# Binding a strand and loop of an acyl-CoA thioesterase

An exposed β-strand poses a mixed chemical problem: its backbone needs precisely placed hydrogen-bond partners, while its side chains may be oily, charged or both. On this acyl-CoA thioesterase from Acanthopleuribacteraceae, the site combined a lysine-bearing strand with a nearby loop of leucine, proline, aspartate and arginine. Nothing was measured; all structures and effects on binding were computed.

Target sequence: MEIYEFKLVKQVDFSEADPAGILHFSNYFRYMELVEHAFYRKLGISGFMQKKKQNYGWPRVHAKMDYLAPLAYEDQVEIHLLVAEKHKKAMDYLFYFRRLPDRKLVAKGHLTVVYVSVDPQTRKLKASKIPDEITRSIVVAPKKLLELEE

Starting minibinder, 92 residues: MKDFEDLGAYLAEDENGNAVLTVDLGKYPPMLLLKEEDGKMPVTVSLYDKEKGKFDSSYVKEIKEIVEQYSSVEELLENLEELVEKIKEKLQ

Backbone model:
Amino acid sequence: MEIYEFKLVKQVDFSEADPAGILHFSNYFRYMELVEHAFYRKLGISGFMQKKKQNYGWPRVHAKMDYLAPLAYEDQVEIHLLVAEKHKKAMDYLFYFRRLPDRKLVAKGHLTVVYVSVDPQTRKLKASKIPDEITRSIVVAPKKLLELEE
Amino acid sequence: MKDFEDLGAYLAEDENGNAVLTVDLGKYPPMLLLKEEDGKMPVTVSLYDKEKGKFDSSYVKEIKEIVEQYSSVEELLENLEELVEKIKEKLQ
């Protein structure tokens, strides 16, 4: 099975809003992380790494968010993860945030993550080739999805 | 199988893995949260009034009754065009 996307619906919690009742700009990054982890669970990635007992991680080395319209407390937002690019040691993800149910585009995010191994004794991180067992199921999304003008 | 987008339908998941189906029906797009439980599929229905910019409860019970005649997300999706037509009829 080849996969390039995942869509998660999240309701804006009271604790995530600022004093004006609007989703705090920093919590958009938490929403991207939420969807990223859901994508990995669908692919069985964390279960694979636990079985190997290998120390690994996906530190985020770049993150960007364009805020186009606000999200309010109790709004339902679809966060649509797309695989924008695959690299030997890294992944680029694009995220479209759409307020439901009218599907208005309200934000556009980007993450770059690097696959790292963790030295068990020193705890130092080393960028490493993404294992084939992880990457063979993941494909880059169709270009038209990555180039949508919102 | 017919493309969901040709019917104006969009499928996603919530944080618990439950299916969320959104249908773009012009003025009153419904959002349907579908939870399979004990051989049944209870639904939470939200109807958004685009003109007023707020949720509307007027047809929630009727839409819920239509959707809950299906016993699973799989059965509902296999009959998606029929579902969309029934919802359209009720909302017009």
């Amino acid at each position: 099975m080849e996969i390039y996307e995942f869509k998660l619906v999240k309701q804006v919690d009271f604790s995530e809003a600022d004093p004006a009742g609007i989703l705090h700009f920093s919590n958009y990054f938490r929403y991207m992380e939420l969807v990223e982890h859901a994508f990995y669970r669908k692919l069985g990635i964390s279960g694979f790494m636990q079985k190997k007992k290998q120390n690994y991680g996906w530190p985020r080395v770049h993150a960007k968010m364009d805020y186009l319209a606000p999200l309010a407390y109790e709004d339902q937002v679809e966060i649509h993860l797309l695989v924008a690019e695959k690299h030997k040691k890294a992944m680029d993800y694009l995220f479209y945030f759409r307020r439901l149910p009218d599907r208005k585009l309200v934000a556009k995010g980007h993450l770059t993550v690097v696959y790292v191994s963790v030295d068990p004794q020193t705890r130092k991180l080393k960028a490493s080739k993404i294992p084939d067992e992880i990457t063979r199921s993941i494909v880059v999304a169709p270009k038209k999805l990555l180039e949508l003008e919102e | 199988m017919k493309d969901f987008e040709d019917l104006g339908a969009y499928l996603a998941e919530d944080e618990n893995g439950n299916a969320v189906l959104t249908v773009d029906l012009g003025k009153y797009p419904p959002m349907l949260l579908l939870k399979e439980e004990d051989g049944k599929m209870p639904v939470t229905v939200s109807l958004y009034d685009k003109e007023k910019g707020k949720f509307d409860s007027s047809y929630v019970k009727e839409i819920k009754e239509i959707v809950e005649q299906y016993s699973s997300v799989e059965e509902l999706l296999e009959n998606l065009e029929e579902l969309v037509e029934k919802i359209k009829e009720k909302l017009q």

Initially, binder Glu13 made backbone-to-backbone hydrogen bonds with target Lys7 and Val9 and rested against Phe6. Binder Ala12 met target Lys7, binder Val20 met target Val9, and binder Glu15 lay against target Lys10 and Leu34. The target's loop, Leu100 to Arg103, was contacted by binder Tyr10, Thr22, Pro29, Met31, Tyr48 and Phe55.

Each variant was made from, and compared with, the best binder so far, called the reference.

## 1. Ala12→Asn and Lys50→Ile

Here is what Ala12→Asn and Lys50→Ile did to this binder: they sharply lowered its predicted affinity. Ala12 had rested against target Lys7, while Lys50, in a binder loop, had only grazed target Asp102. The variant could not be placed reliably on the target, and neither edit could be blamed alone. The starting design remained the reference.

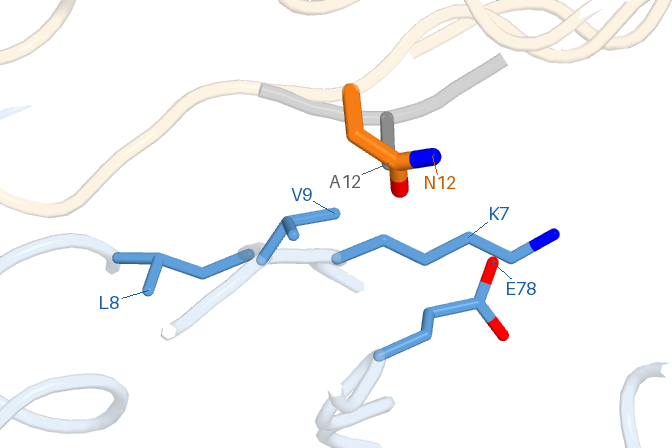
Ala12→Asn beside target Lys7, Leu8, Val9 and Glu78, with the old side chain gray, the new one orange and target residues blue. Only one of the repeated predictions is pictured each time, with dashes for its possible hydrogen bonds; the text goes by what most predictions agree on, which may be fewer bonds.

## 2. Glu15→Asp and Phe55→His

Engineered into the reference, Glu15→Asp and Phe55→His greatly loosened predicted binding. No dependable complex emerged. The shorter aspartate may have fallen short of target Lys10 and Leu34, or the more polar histidine may have been a poorer partner for the ring of target Pro101. Both edits were dropped.

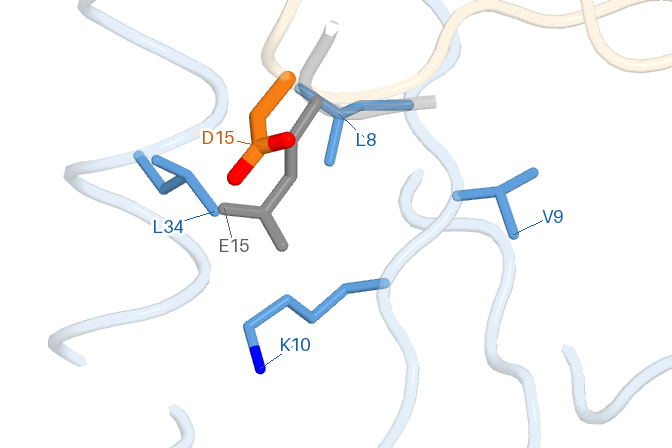
Glu15→Asp with target Leu8, Val9, Lys10 and Leu34.

## 3. Tyr10→Trp and Pro29→Ala

With Tyr10→Trp and Pro29→Ala, the binder was predicted to hold the target more avidly. Trp10, on the binder's first strand, kept tyrosine's contact with target Arg103, and Ala29, on the third, stayed against target Pro101. Binder Glu15 lost touch with target Leu34.

An indole offers arginine a broader aromatic face than a phenol does, which may have helped, although the edits were not tested separately. This variant became the reference.

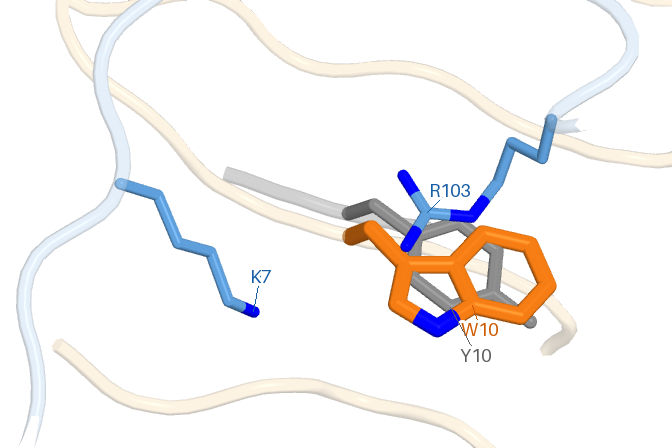
Tyr10→Trp with target Lys7 and Arg103.

## 4. Met1→Arg and Met31→Ser

Met1→Arg and Met31→Ser severely weakened modelled binding. Met1 had merely brushed target Glu5 and Lys7, whereas Met31, on the binder's third strand, had lain against target Gln76 and Leu100. Serine may have removed useful nonpolar surface, and arginine may have been repelled by Lys7, but there was no trustworthy bound structure in which to check. Neither edit was kept.

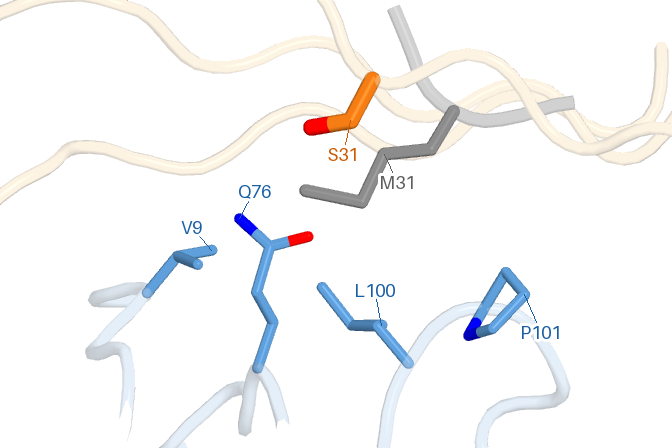
Met31→Ser with target Val9, Gln76, Leu100 and Pro101.

## 5. Ala12→Asn and Val20→Leu

If I had to sum up the prediction for Ala12→Asn with Val20→Leu, it would be "far worse". The original residues had touched target Lys7 and Val9, respectively; the variant found no convincing position on the target. This second setback involving Asn12 cast suspicion on it, though a bulkier leucine on the binder's second strand could also have crowded Val9. The reference stood.

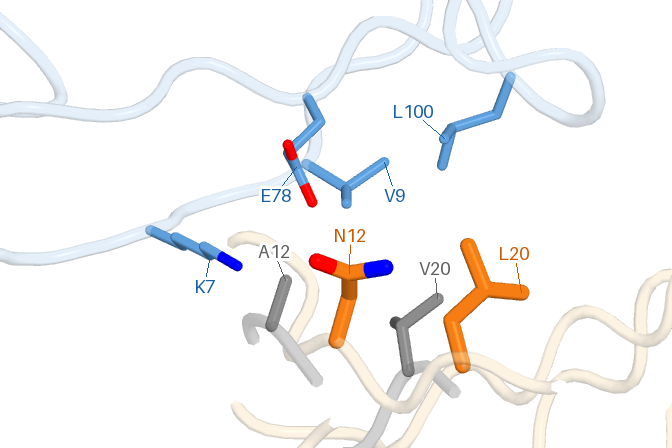
Ala12→Asn and Val20→Leu with target Lys7, Val9, Glu78 and Leu100.

## 6. Asp3→Trp

Here is what Asp3→Trp did: it cut predicted affinity steeply. In the reference, this binder loop residue formed a salt bridge with target Lys7. Tryptophan removed the negative charge and added considerable bulk, and either could explain why the binder's placement became uncertain. Asp3 was retained.

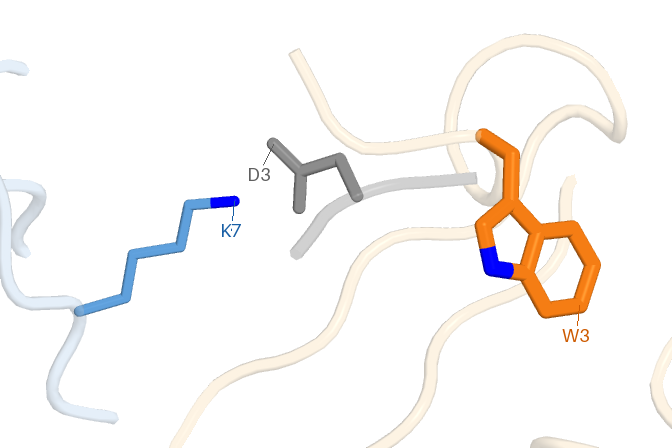
Asp3→Trp near target Lys7, with the variant laid onto the earlier design's pose.

## 7. Met1→Phe and Glu15→Arg

Introduced into the reference, Met1→Phe and Glu15→Arg loosened computed binding. Phe1 only skimmed target Glu5 and Lys42. Arg15 lay against target Lys10 and regained the contact with Leu34, but brought its positive charge close to that lysine. Repulsion plausibly outweighed the added packing, though Phe1 may have contributed. Both edits were discarded.

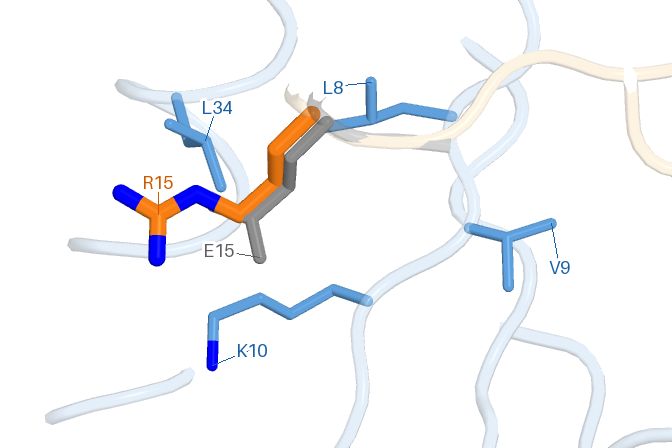
Glu15→Arg with target Leu8, Val9, Lys10 and Leu34.

## 8. Val43→Ala

With Val43→Ala, the binder was expected to bind about as before. Neither side chain, on the binder's fourth strand, made a lasting contact with the target, which probably explains why losing two methyl groups mattered little. The edit was not carried forward.

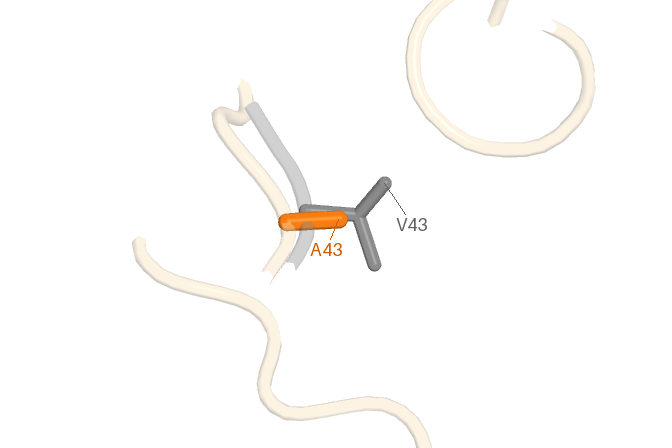
Val43→Ala, with no target residue close enough to be drawn.

## 9. Asp14→Tyr and Glu15→Asp

Asp14→Tyr and Glu15→Asp greatly weakened predicted binding. Asp14 had lightly touched target Leu8 and Val9, and Glu15 had leaned on target Lys10. Like the earlier Asp15 variant, this one gave no reliable complex. That suggested glutamate's extra length mattered, but Asp15 came with another edit both times. The reference was unchanged.

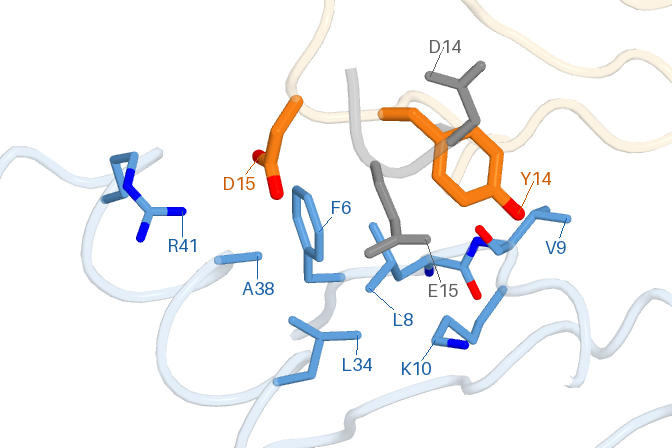
Asp14→Tyr and Glu15→Asp, laid onto the earlier design's pose, with target residues including Leu8, Val9, Lys10 and Leu34.

## 10. Asp3→Thr

In a word, the predicted effect of Asp3→Thr was "worse". The salt bridge to target Lys7 disappeared, and threonine made no persistent contact in its place. Since both a small and a large neutral replacement had fared poorly, the charge itself probably mattered, with tryptophan's bulk perhaps adding to its larger penalty. Asp3 again stayed.

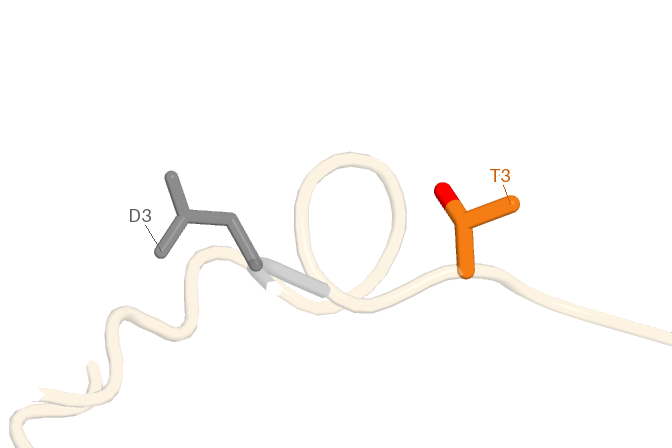
Asp3→Thr, with the old binder laid onto the new pose and no target residue near enough to draw.

## 11. Ser46→Thr and Val84→Ile

Here is what Ser46→Thr and Val84→Ile did together: they raised predicted affinity. Neither position, on the binder's fourth strand and second helix respectively, steadily contacted the target before or after. Elsewhere, binder Leu11 gained a backbone hydrogen bond to target Lys7.

Threonine generally suits strands, and isoleucine suits helices better than valine does, so an indirect effect through the fold was possible. Both edits entered the reference.

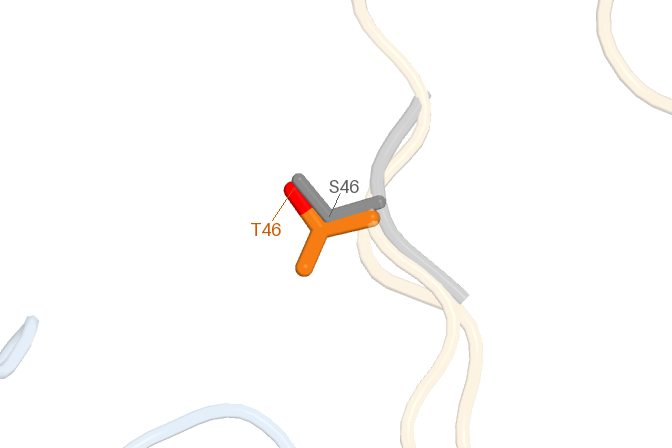
Ser46→Thr, with no target residue within drawing distance.

## 12. Glu13→Gln

Built into the reference, Glu13→Gln roughly preserved modelled binding. Glutamine still rested on target Phe6 and kept the backbone hydrogen bonds with target Lys7 and Val9. Those bonds do not involve the side chain, so a neutral residue of similar shape could apparently serve as well. The reference kept Glu13.

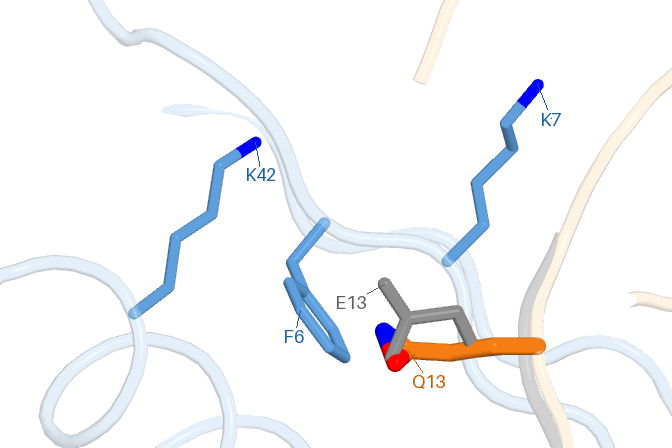
Glu13→Gln with target Phe6, Lys7 and Lys42.

## 13. Pro30→Leu

With Pro30→Leu, the binder was predicted to bind more avidly. Leucine, like proline, only grazed target Pro101, and the contacts changed elsewhere. Binder Thr22 exchanged its contact with target Leu100 for one with Arg103, binder Ala29 reached target Asp102, and the hydrogen bond from binder Leu11 to target Lys7 was lost.

Proline restricts the backbone and lacks an amide hydrogen, so replacing it may have let the third strand settle against the target's loop. This variant became the reference.

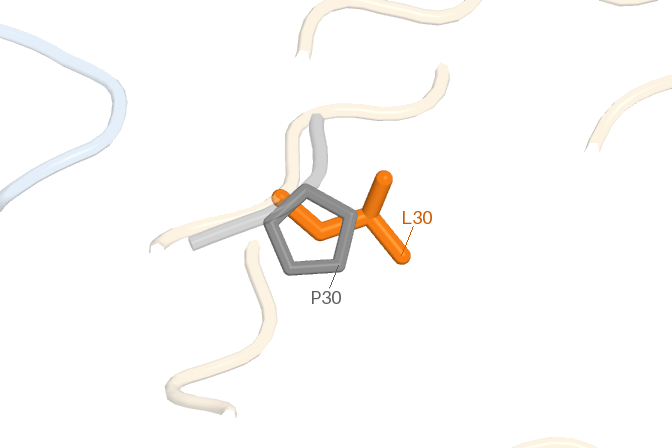
Pro30→Leu, with no target residue close enough to be shown.

## 14. Ala12→Asp

Ala12→Asp left predicted binding about unchanged. Where alanine had simply touched target Lys7, aspartate formed salt bridges with Lys7 and Arg103 and contacted target Val9 and the like-charged Glu78. Binder Leu11 regained its hydrogen bond, and binder Thr22 touched target Leu100 and hydrogen-bonded to Arg103.

However, binder Glu13 lost its contact with target Phe6, its backbone bond to Lys7 and a salt bridge with Lys42. Gains and losses seemingly cancelled, and Ala12 was retained.

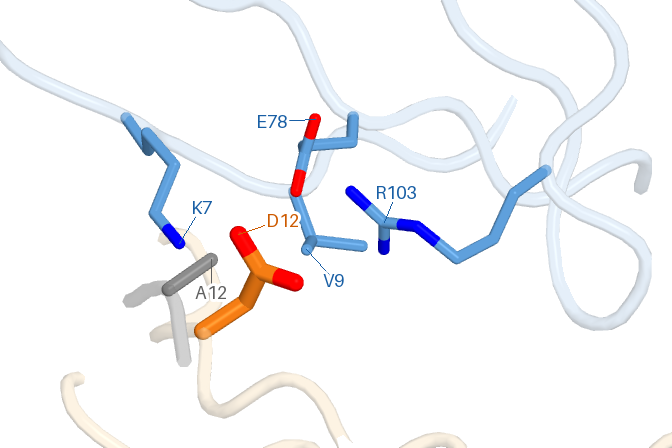
Ala12→Asp with target Lys7, Val9, Glu78 and Arg103.

## 15. Ala12→Val

If I had to sum up the computed effect of Ala12→Val, it would be "much worse". Valine touched more of the target: Lys7, Leu8, Val9 and Glu78. Binder Glu15 also gained a backbone bond to target Val9, and binder Thr22 met target Leu100.

Yet Glu13 lost the same interactions as with Asp12. The branched side chain probably shifted the strand pairing without offering aspartate's compensating salt bridges. The edit was rejected.

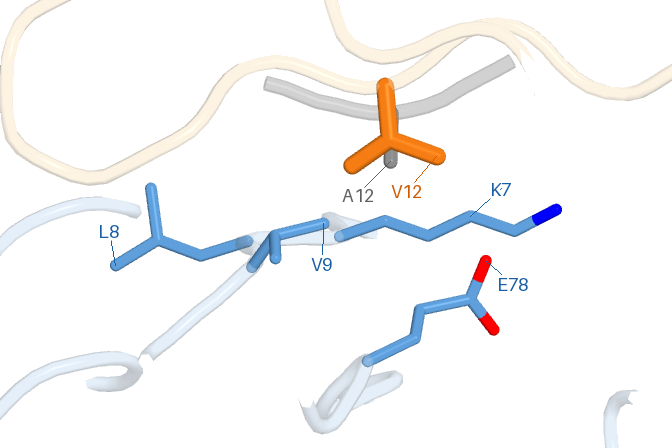
Ala12→Val with target Lys7, Leu8, Val9 and Glu78.

## What this target wants from a binder

The best design was variant 13, carrying Tyr10→Trp, Pro29→Ala, Pro30→Leu, Ser46→Thr and Val84→Ile. It was predicted to bind far better than the start, with a confidently modelled interface.

Final sequence: MKDFEDLGAWLAEDENGNAVLTVDLGKYALMLLLKEEDGKMPVTVTLYDKEKGKFDSSYVKEIKEIVEQYSSVEELLENLEELIEKIKEKLQ

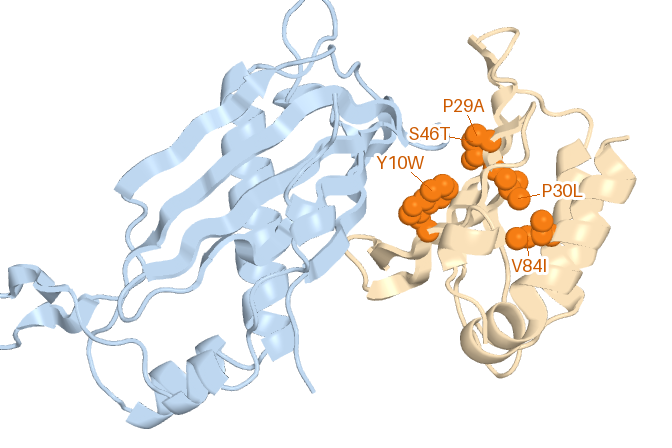
The final complex, with the target pale blue, the binder pale orange and side chains that differ from the start as orange spheres.

Along the target's strand, the predictions favored backbone pairing of binder position 13, as glutamate or glutamine, with target Lys7 and Val9. On the binder, they favored alanine at 12, with aspartate tolerated, and Asp3 and Glu15 as acidic partners for the target's lysines. Binder Val20 remained against target Val9.

At the target's loop, the favored binder set Trp10 against Arg103 and gathered Thr22, Ala29, Met31, Tyr48 and Phe55 around Pro101, a largely nonpolar and aromatic surface whose members were not tested singly. Leu30 and the Thr46–Ile84 pair appeared to help indirectly.

The predictions argued against removing the charge at binder position 3 or placing valine at 12. Less certainly, because the edits came in pairs, they disfavored asparagine at 12, aspartate or arginine at 15, and serine at 31. Extra contacts brought no predicted gain when they came at the cost of the existing strand pairing.